# Editing a nanobody against a 2Fe-2S ferredoxin

The surface this nanobody covers on its target, an alphaproteobacterial 2Fe-2S ferredoxin, comprises an acidic helix, the loop after it, neighbouring loops and the C-terminal tail. All structures and binding outcomes here are computed, and none has been checked by experiment.

Target: MPSVIFVKRDGSEVTIEADAGLSVMEIGRDNGIGLEGTCGGSLSCATCHVVVDEAWVEKTGAPSADEEDMLDLAFGLEDTSRLGCQIKMTDDLDGLKLRLPDDD

Starting nanobody: QVKLQQSGGGLVQPGGSLRLSCAASESILRRYEAGWYRQAPGNQRELVATISVRLRTRYADSVKGRFTISRDNAKNTVYLQMNNLEPGDTAVYYCNLARRDRSNELVDYWGQGTQVTVSS

Co-folded model of the target and the binder:
């Protein structure tokens, strides 16, 4: 079972084992790390915004144009920002590290 | 209150150039996507160009290759360089700053509008 590492806003790390095929949004939302997913992955919100660790950017791939459009307006946008609903866990992403964006 | 002050419009012949400016109150531009929109009489307001906080740009098909949007966060100013102007570019041009807040609600500001007229 692959694992994902969330760096919470207080700097602590939480490692969560999750089935391949779940999105980062579903994993974070369901395990109480402070990640939301208001639109349920429909790309009509940016509440599942995560910042991908630089070591993992290549493996998580590039966002689609629709994801980039929603991200452009997102609160706390950073260079490696993604929408967590658009990243699906695979065995190749075992150990994926990402964090929540800073509050304002 | 945030204000956007526009300048730089006017009358120009076809093939000419104009540069529009939009100055914002201090400290807000760097947090917002900036854009230029235009509205000709009898038409709906249409997107011309946007530039994101990460400097990703988008252009309407009708202006690609002729118009360039830019931002200078130190001066709190957004620019639109318009080259090879055509009569179809005649419109009132509006600058816009936009972002979403934590509740995913749109927060935006609009400039007062600047007339651009392209006529021989």
């Amino acid at each position: 079972m692959p694992s994902v590492i969330f760096v919470k806003r207080d700097g602590s790390e939480v490692t969560i084992e999750a089935d391949a095929g779940l999105s980062v949004m579903e994993i974070g939302r369901d395990n109480g790390i402070g990640l939301e997913g208001t639109c349920g992955g429909s790309l009509s919100c940016a509440t599942c915004h995560v910042v991908v660790d630089e070591a993992w950017v290549e493996k998580t791939g590039a966002p689609s144009a629709d994801e980039e459009d929603m991200l452009d307006l997102a609160f706390g946008l950073e260079d490696t920002s993604r929408l967590g609903c658009q990243i699906k866990m695979t065995d190749d992403l075992d150990g994926l590290k990402l964090r929540l964006p800073d509050d304002d | 209150q945030v204000k956007l002050q526009q300048s730089g419009g006017g009358l120009v012949q076809p093939g000419g150039s104009l540069r529009l400016s939009c100055a914002a109150s201090e400290s807000i531009l760097r947090r917002y996507e900036a854009g230029w929109y235009r509205q000709a009489p009898g038409n709906q307001r249409e997107l011309v160009a946007t530039i994101s906080v990460r400097l990703r740009t988008r252009y309407a098909d009708s202006v690609k290759g002729r118009f360039t949007i830019s931002r200078d966060n130190a001066k709190n100013t957004v620019y639109l360089q318009m080259n090879n102007l055509e009569p179809g570019d005649t419109a009132v041009y509006y600058c816009n700053l936009a972002r979403r807040d934590r509740s995913n609600e749109l927060v935006d500001y609009w400039g007062q509008g600047t007339q651009v007229t392209v006529s021989s």

Residues are numbered sequentially along each chain, without an antibody numbering scheme. Every candidate edits the binder and is compared with the baseline, the best design so far. The first baseline is the starting nanobody, which has no reliably modelled position on the target.

## R31G + R58Y

R31G + R58Y is predicted to weaken binding. The edits remove arginines from CDR1 and CDR2, but neither design docks convincingly, so contacts cannot explain the difference. The baseline stays.

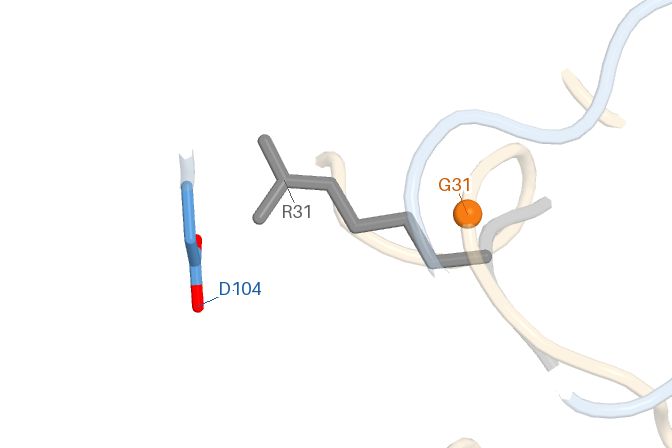
R31G near target D104, with the old side chain in gray, the new one in orange and target residues in blue. Each close-up shows one of several predicted models, with close polar atoms joined by dashes; the discussion ignores those that don't recur across predictions.

## S52R

Were the binder to take on S52R, the expected result would be weaker binding. A positive charge in CDR2 might seem suited to an acidic target, yet the placement remains uncertain and offers no explanation. S52 stays.

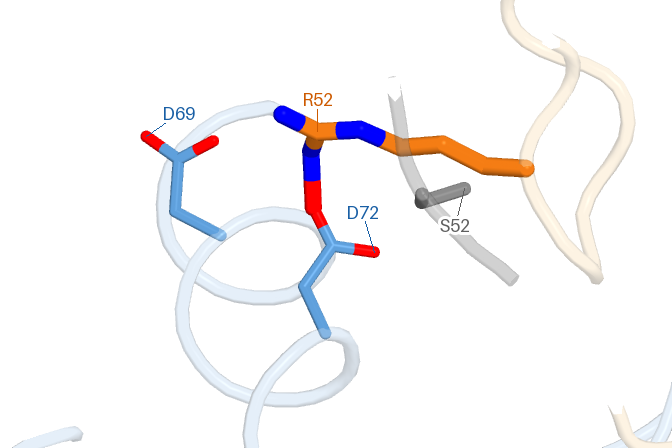
S52R with target D69 and D72.

## R100L

When R100L is applied, predicted binding strengthens. A credible complex now emerges, in which CDR3's L100 rests against target L73 and forms a backbone-to-backbone hydrogen bond with it. Leucine probably suits this hydrophobic spot better than a long, charged arginine. This candidate becomes the baseline.

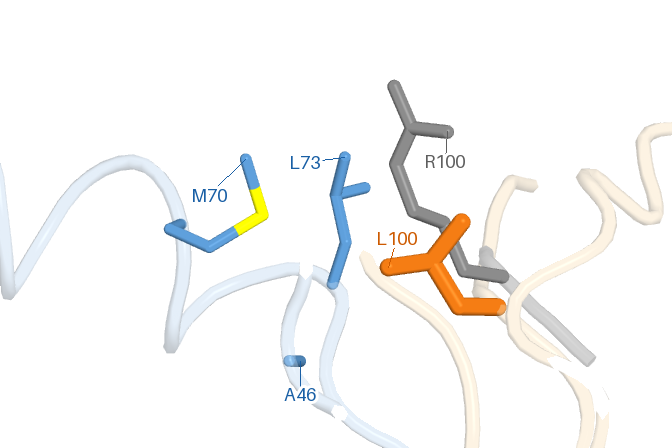
R100L with target A46, M70 and L73.

## R54S

The sequence containing R54S is predicted to bind far more loosely. In the baseline, CDR2's R54 lies along target L77 and D79 and hydrogen-bonds to the backbone of E78 and D79. Serine is probably too short to do the same, and the model no longer settles on a placement. R54 is retained.

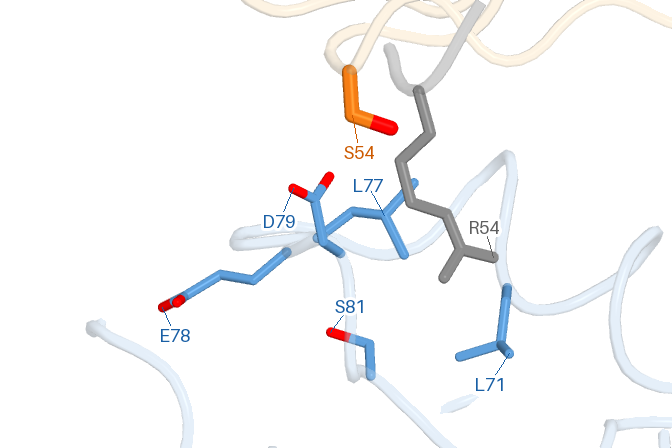
R54S with target L71, L77, E78, D79 and S81.

## R58Y

The computed verdict on R58Y alone is destabilizing for binding. CDR2's R58 forms a salt bridge with D69 on the target helix. Neutral tyrosine cannot supply that pairing, which may be why the docking becomes unreliable. The edit is dropped.

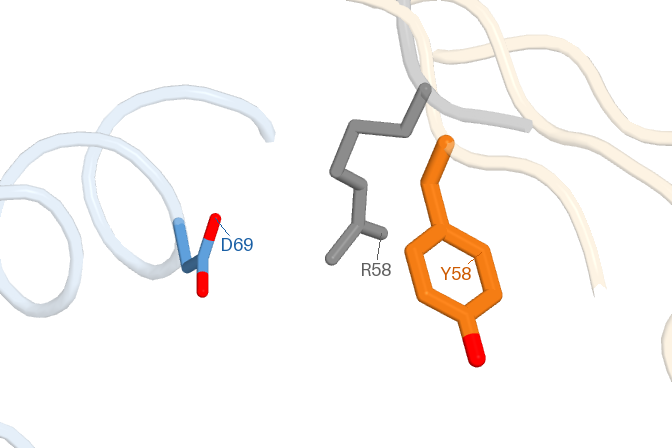
R58Y with target D69.

## R99Q + D101R

R99Q + D101R in CDR3 strengthens predicted binding. Q99 lies against target F75, as R99 did. Position 101 trades a glancing touch on F75 for packing against D104 in the target's acidic tail.

Elsewhere, binder L100 gains a backbone hydrogen bond with F75, binder R102 gains one to target D104, and binder E33 comes against target D72. Binder N104 loses its hydrogen bond to the backbone of target A46. CDR3 seems to seat better overall, though this candidate cannot separate the two edits. Both enter the baseline.

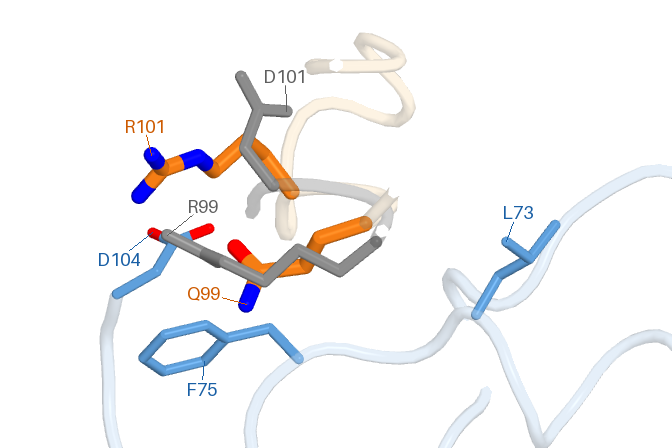
R99Q + D101R with target L73, F75 and D104.

## R102Y

With R102Y, the expected result is a loss of binding strength. CDR3's R102 sits close to the like charge of target R9, but also forms a salt bridge with target D103 and packs along the tail. Tyrosine hydrogen-bonds to R9 and keeps the backbone bond to D104, while giving up the bridge and the tail packing. Those apparently matter more than relieving the repulsion, and R102 stays.

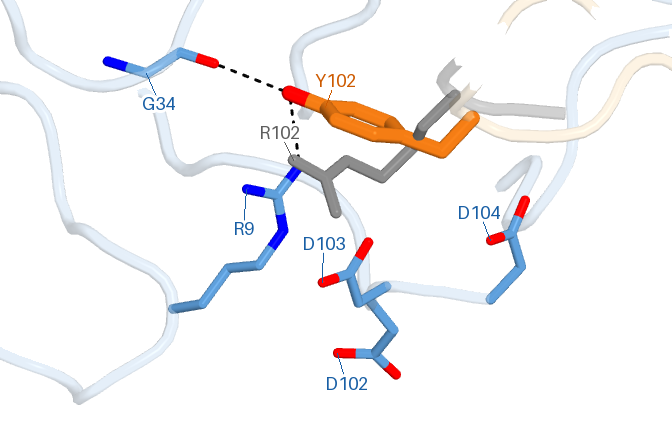
R102Y with target R9, G34 and D102 to D104.

## Q99L + R102Y

Under Q99L + R102Y, the modelled interaction weakens. L99 contacts target F75 just as glutamine does. Y102 now also hydrogen-bonds to the backbone of target G34, but again lacks the D103 salt bridge. Since R102Y is unfavorable alone, it could account for the result, leaving leucine's own effect unknown. Neither edit is kept.

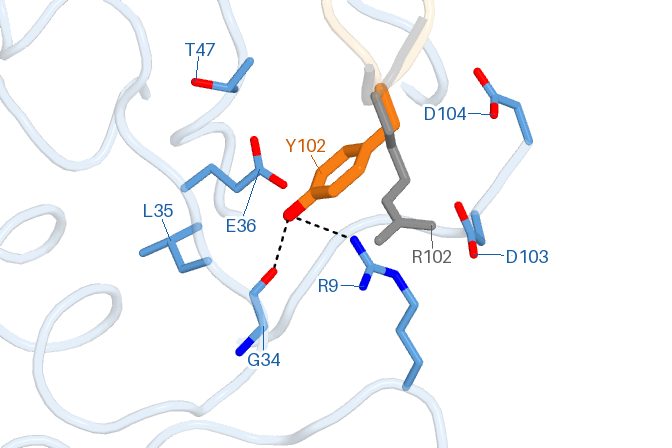
R102Y with target R9, G34, E36, D103 and D104.

## R58K

The sequence containing R58K is predicted to bind about as tightly as the baseline. Lysine preserves both the packing and the salt bridge with target D69. Set beside R58Y, this suggests that positive charge is what the position needs. With no clear gain, the baseline keeps R58.

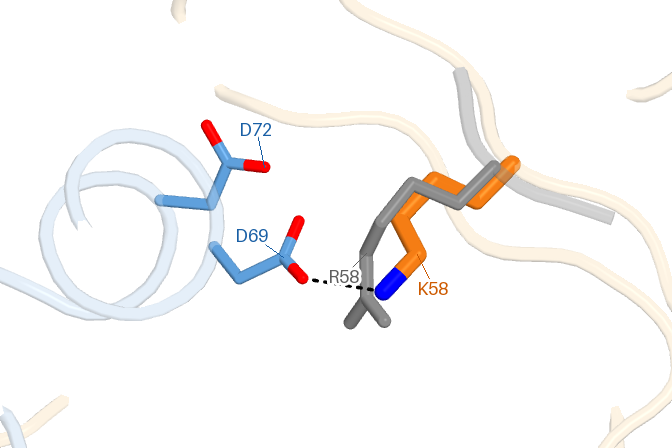
R58K with target D69 and D72.

## E33Y + R54Y

E33Y + R54Y is computed to be strongly destabilizing for binding. In the baseline, CDR1's E33 touches target D72 and L73, while R54 forms a salt bridge with target E68 alongside its contacts on the L77 to D79 loop. With the tyrosines, no dependable complex is found. The earlier R54S result suggests that losing this arginine could suffice, so E33Y cannot be judged separately. The baseline stays.

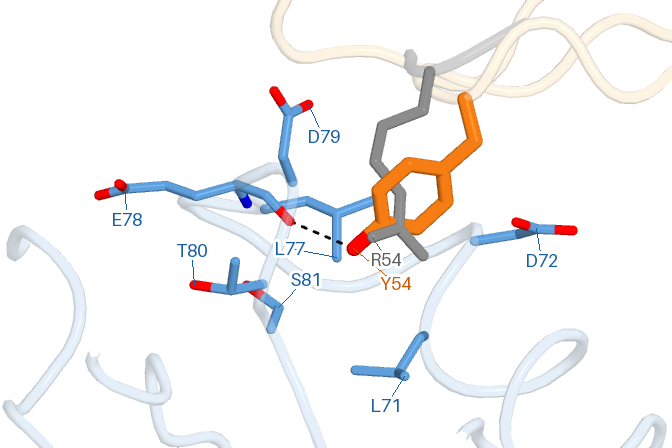
R54Y with target L71, D72 and L77 to S81.

## R56G

R56G sharply weakens predicted binding. CDR2's R56 lies against target E68 and forms salt bridges with D69 and D72, spanning a turn of the acidic helix. Glycine removes the side chain and may also loosen the loop, and the binder's placement becomes uncertain. R56 is retained.

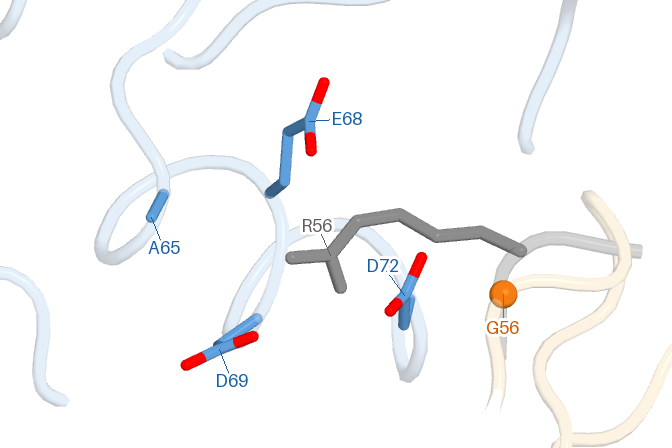
R56G with target A65, E68, D69 and D72.

## L100M + R101H

Adopting L100M + R101H would be expected to reduce binding. M100 keeps leucine's packing on target L73 and its backbone bonds with L73 and F75. H101 hydrogen-bonds to target D104, where arginine packed against it. These similar contacts do not explain the decline or show which edit causes it. Both are dropped.

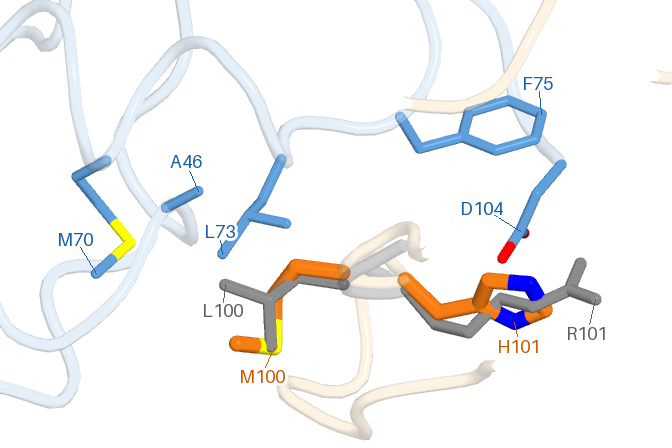
L100M + R101H with target A46, M70, L73, F75 and D104.

## E33L

With E33L applied, the predicted interaction strengthens. Binder E33 holds a negative charge close to target D72. Leucine still packs on D72 and L73, and the gain plausibly comes from removing that repulsion while offering L73 a hydrophobic neighbour. Binder R102 loses its packing on target D103, but the net change is favorable and L33 joins the baseline.

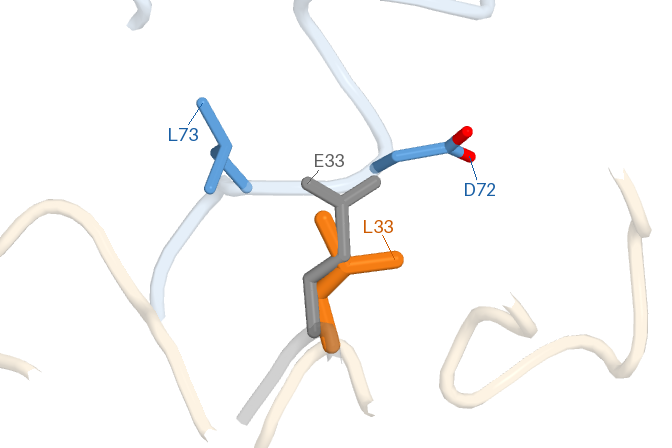
E33L with target D72 and L73.

## R101D

The sequence containing R101D, which restores the starting residue, is predicted to bind about as well as the baseline. Position 101 leaves target D104 and only grazes F75. Binder R102 gains packing on F75 but loses its packing on target R9 and its backbone bond to D104, while binder N104 regains its bond to the backbone of target A46.

These exchanges seem to balance. That hints that R99Q mattered more in the earlier pair, although the baseline has since changed. R101 stays.

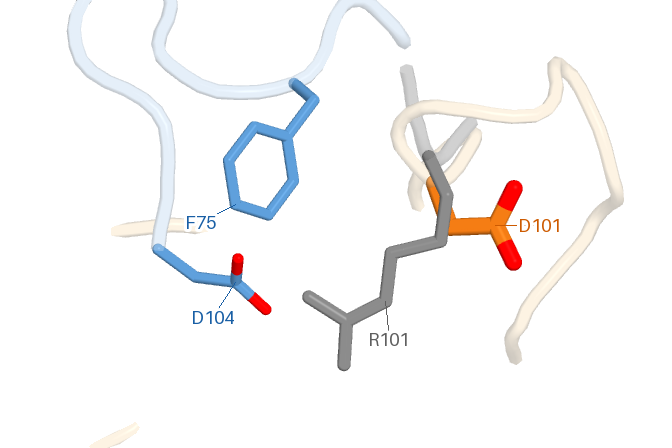
R101D with target F75 and D104.

## L33P

The computed verdict on L33P is strongly destabilizing for binding. Proline still touches target D72 and L73, but binder R54 loses a hydrogen bond to the backbone of target S81, and binder R58 no longer packs on D69. Proline's rigid ring and missing backbone NH may distort CDR1 and disturb neighbouring CDR2, though the contacts alone hardly explain so large a drop. L33 is retained.

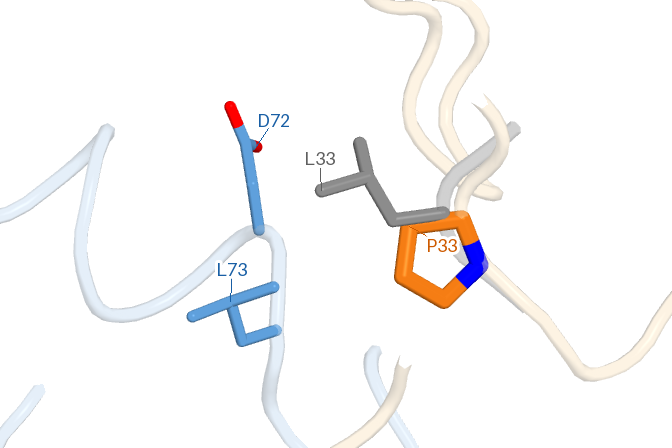
L33P with target D72 and L73.

## R54P + R56P

R54P + R56P greatly weakens predicted binding, and no reliable placement remains. The edits remove R54's hold on target E68 and the L77 to S81 stretch, along with R56's salt bridges to D69 and D72. Replacing either arginine alone was already very costly, and prolines may additionally bend CDR2 out of shape. The baseline stays.

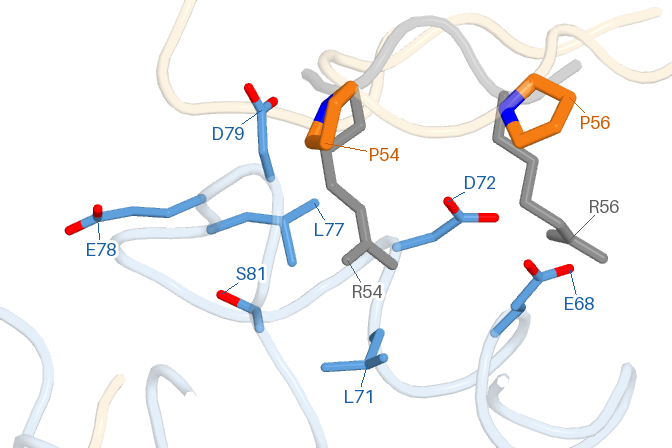
R54P + R56P with target E68, L71, D72, L77 to D79 and S81.

## The resulting design

The best design carries E33L + R99Q + R100L + D101R. It is predicted to bind far better than the starting nanobody, with moderate confidence in the modelled interface.

Final nanobody: QVKLQQSGGGLVQPGGSLRLSCAASESILRRYLAGWYRQAPGNQRELVATISVRLRTRYADSVKGRFTISRDNAKNTVYLQMNNLEPGDTAVYYCNLAQLRRSNELVDYWGQGTQVTVSS

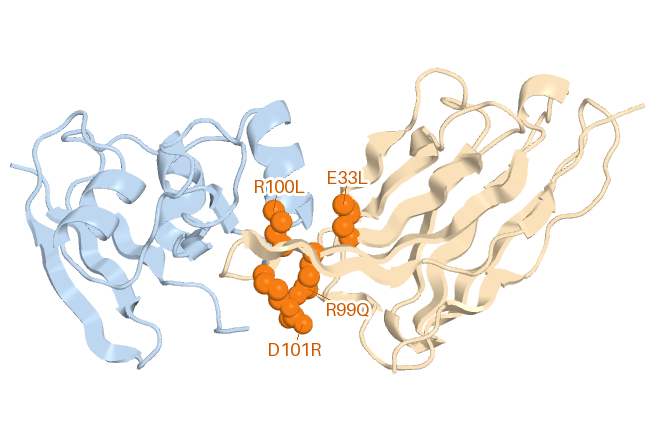
The final complex, with the target in pale blue, the binder in pale orange and side chains that differ from the start as orange spheres.

## What this target wants from a binder

The predictions favor long, positive CDR2 side chains against the target's acidic helix. Binder R54 pairs with E68 and grips the backbone of the following loop, R56 bridges D69 and D72, and either arginine or lysine at 58 pairs with D69.

Around target L73, they favor leucine at binder positions 33 and 100, with the backbone of 100 bonding to L73 and F75. Binder Q99 rests on F75, and R102 is preferred over tyrosine for reaching target D103. Position 101 accepts arginine or aspartate.

The models argue against stripping charge from binder positions 54, 56, 58 or 102, and against an acid or proline at 33. Positive charge is not favored everywhere, however: arginine fares worse than serine at 52 and worse than leucine at 100.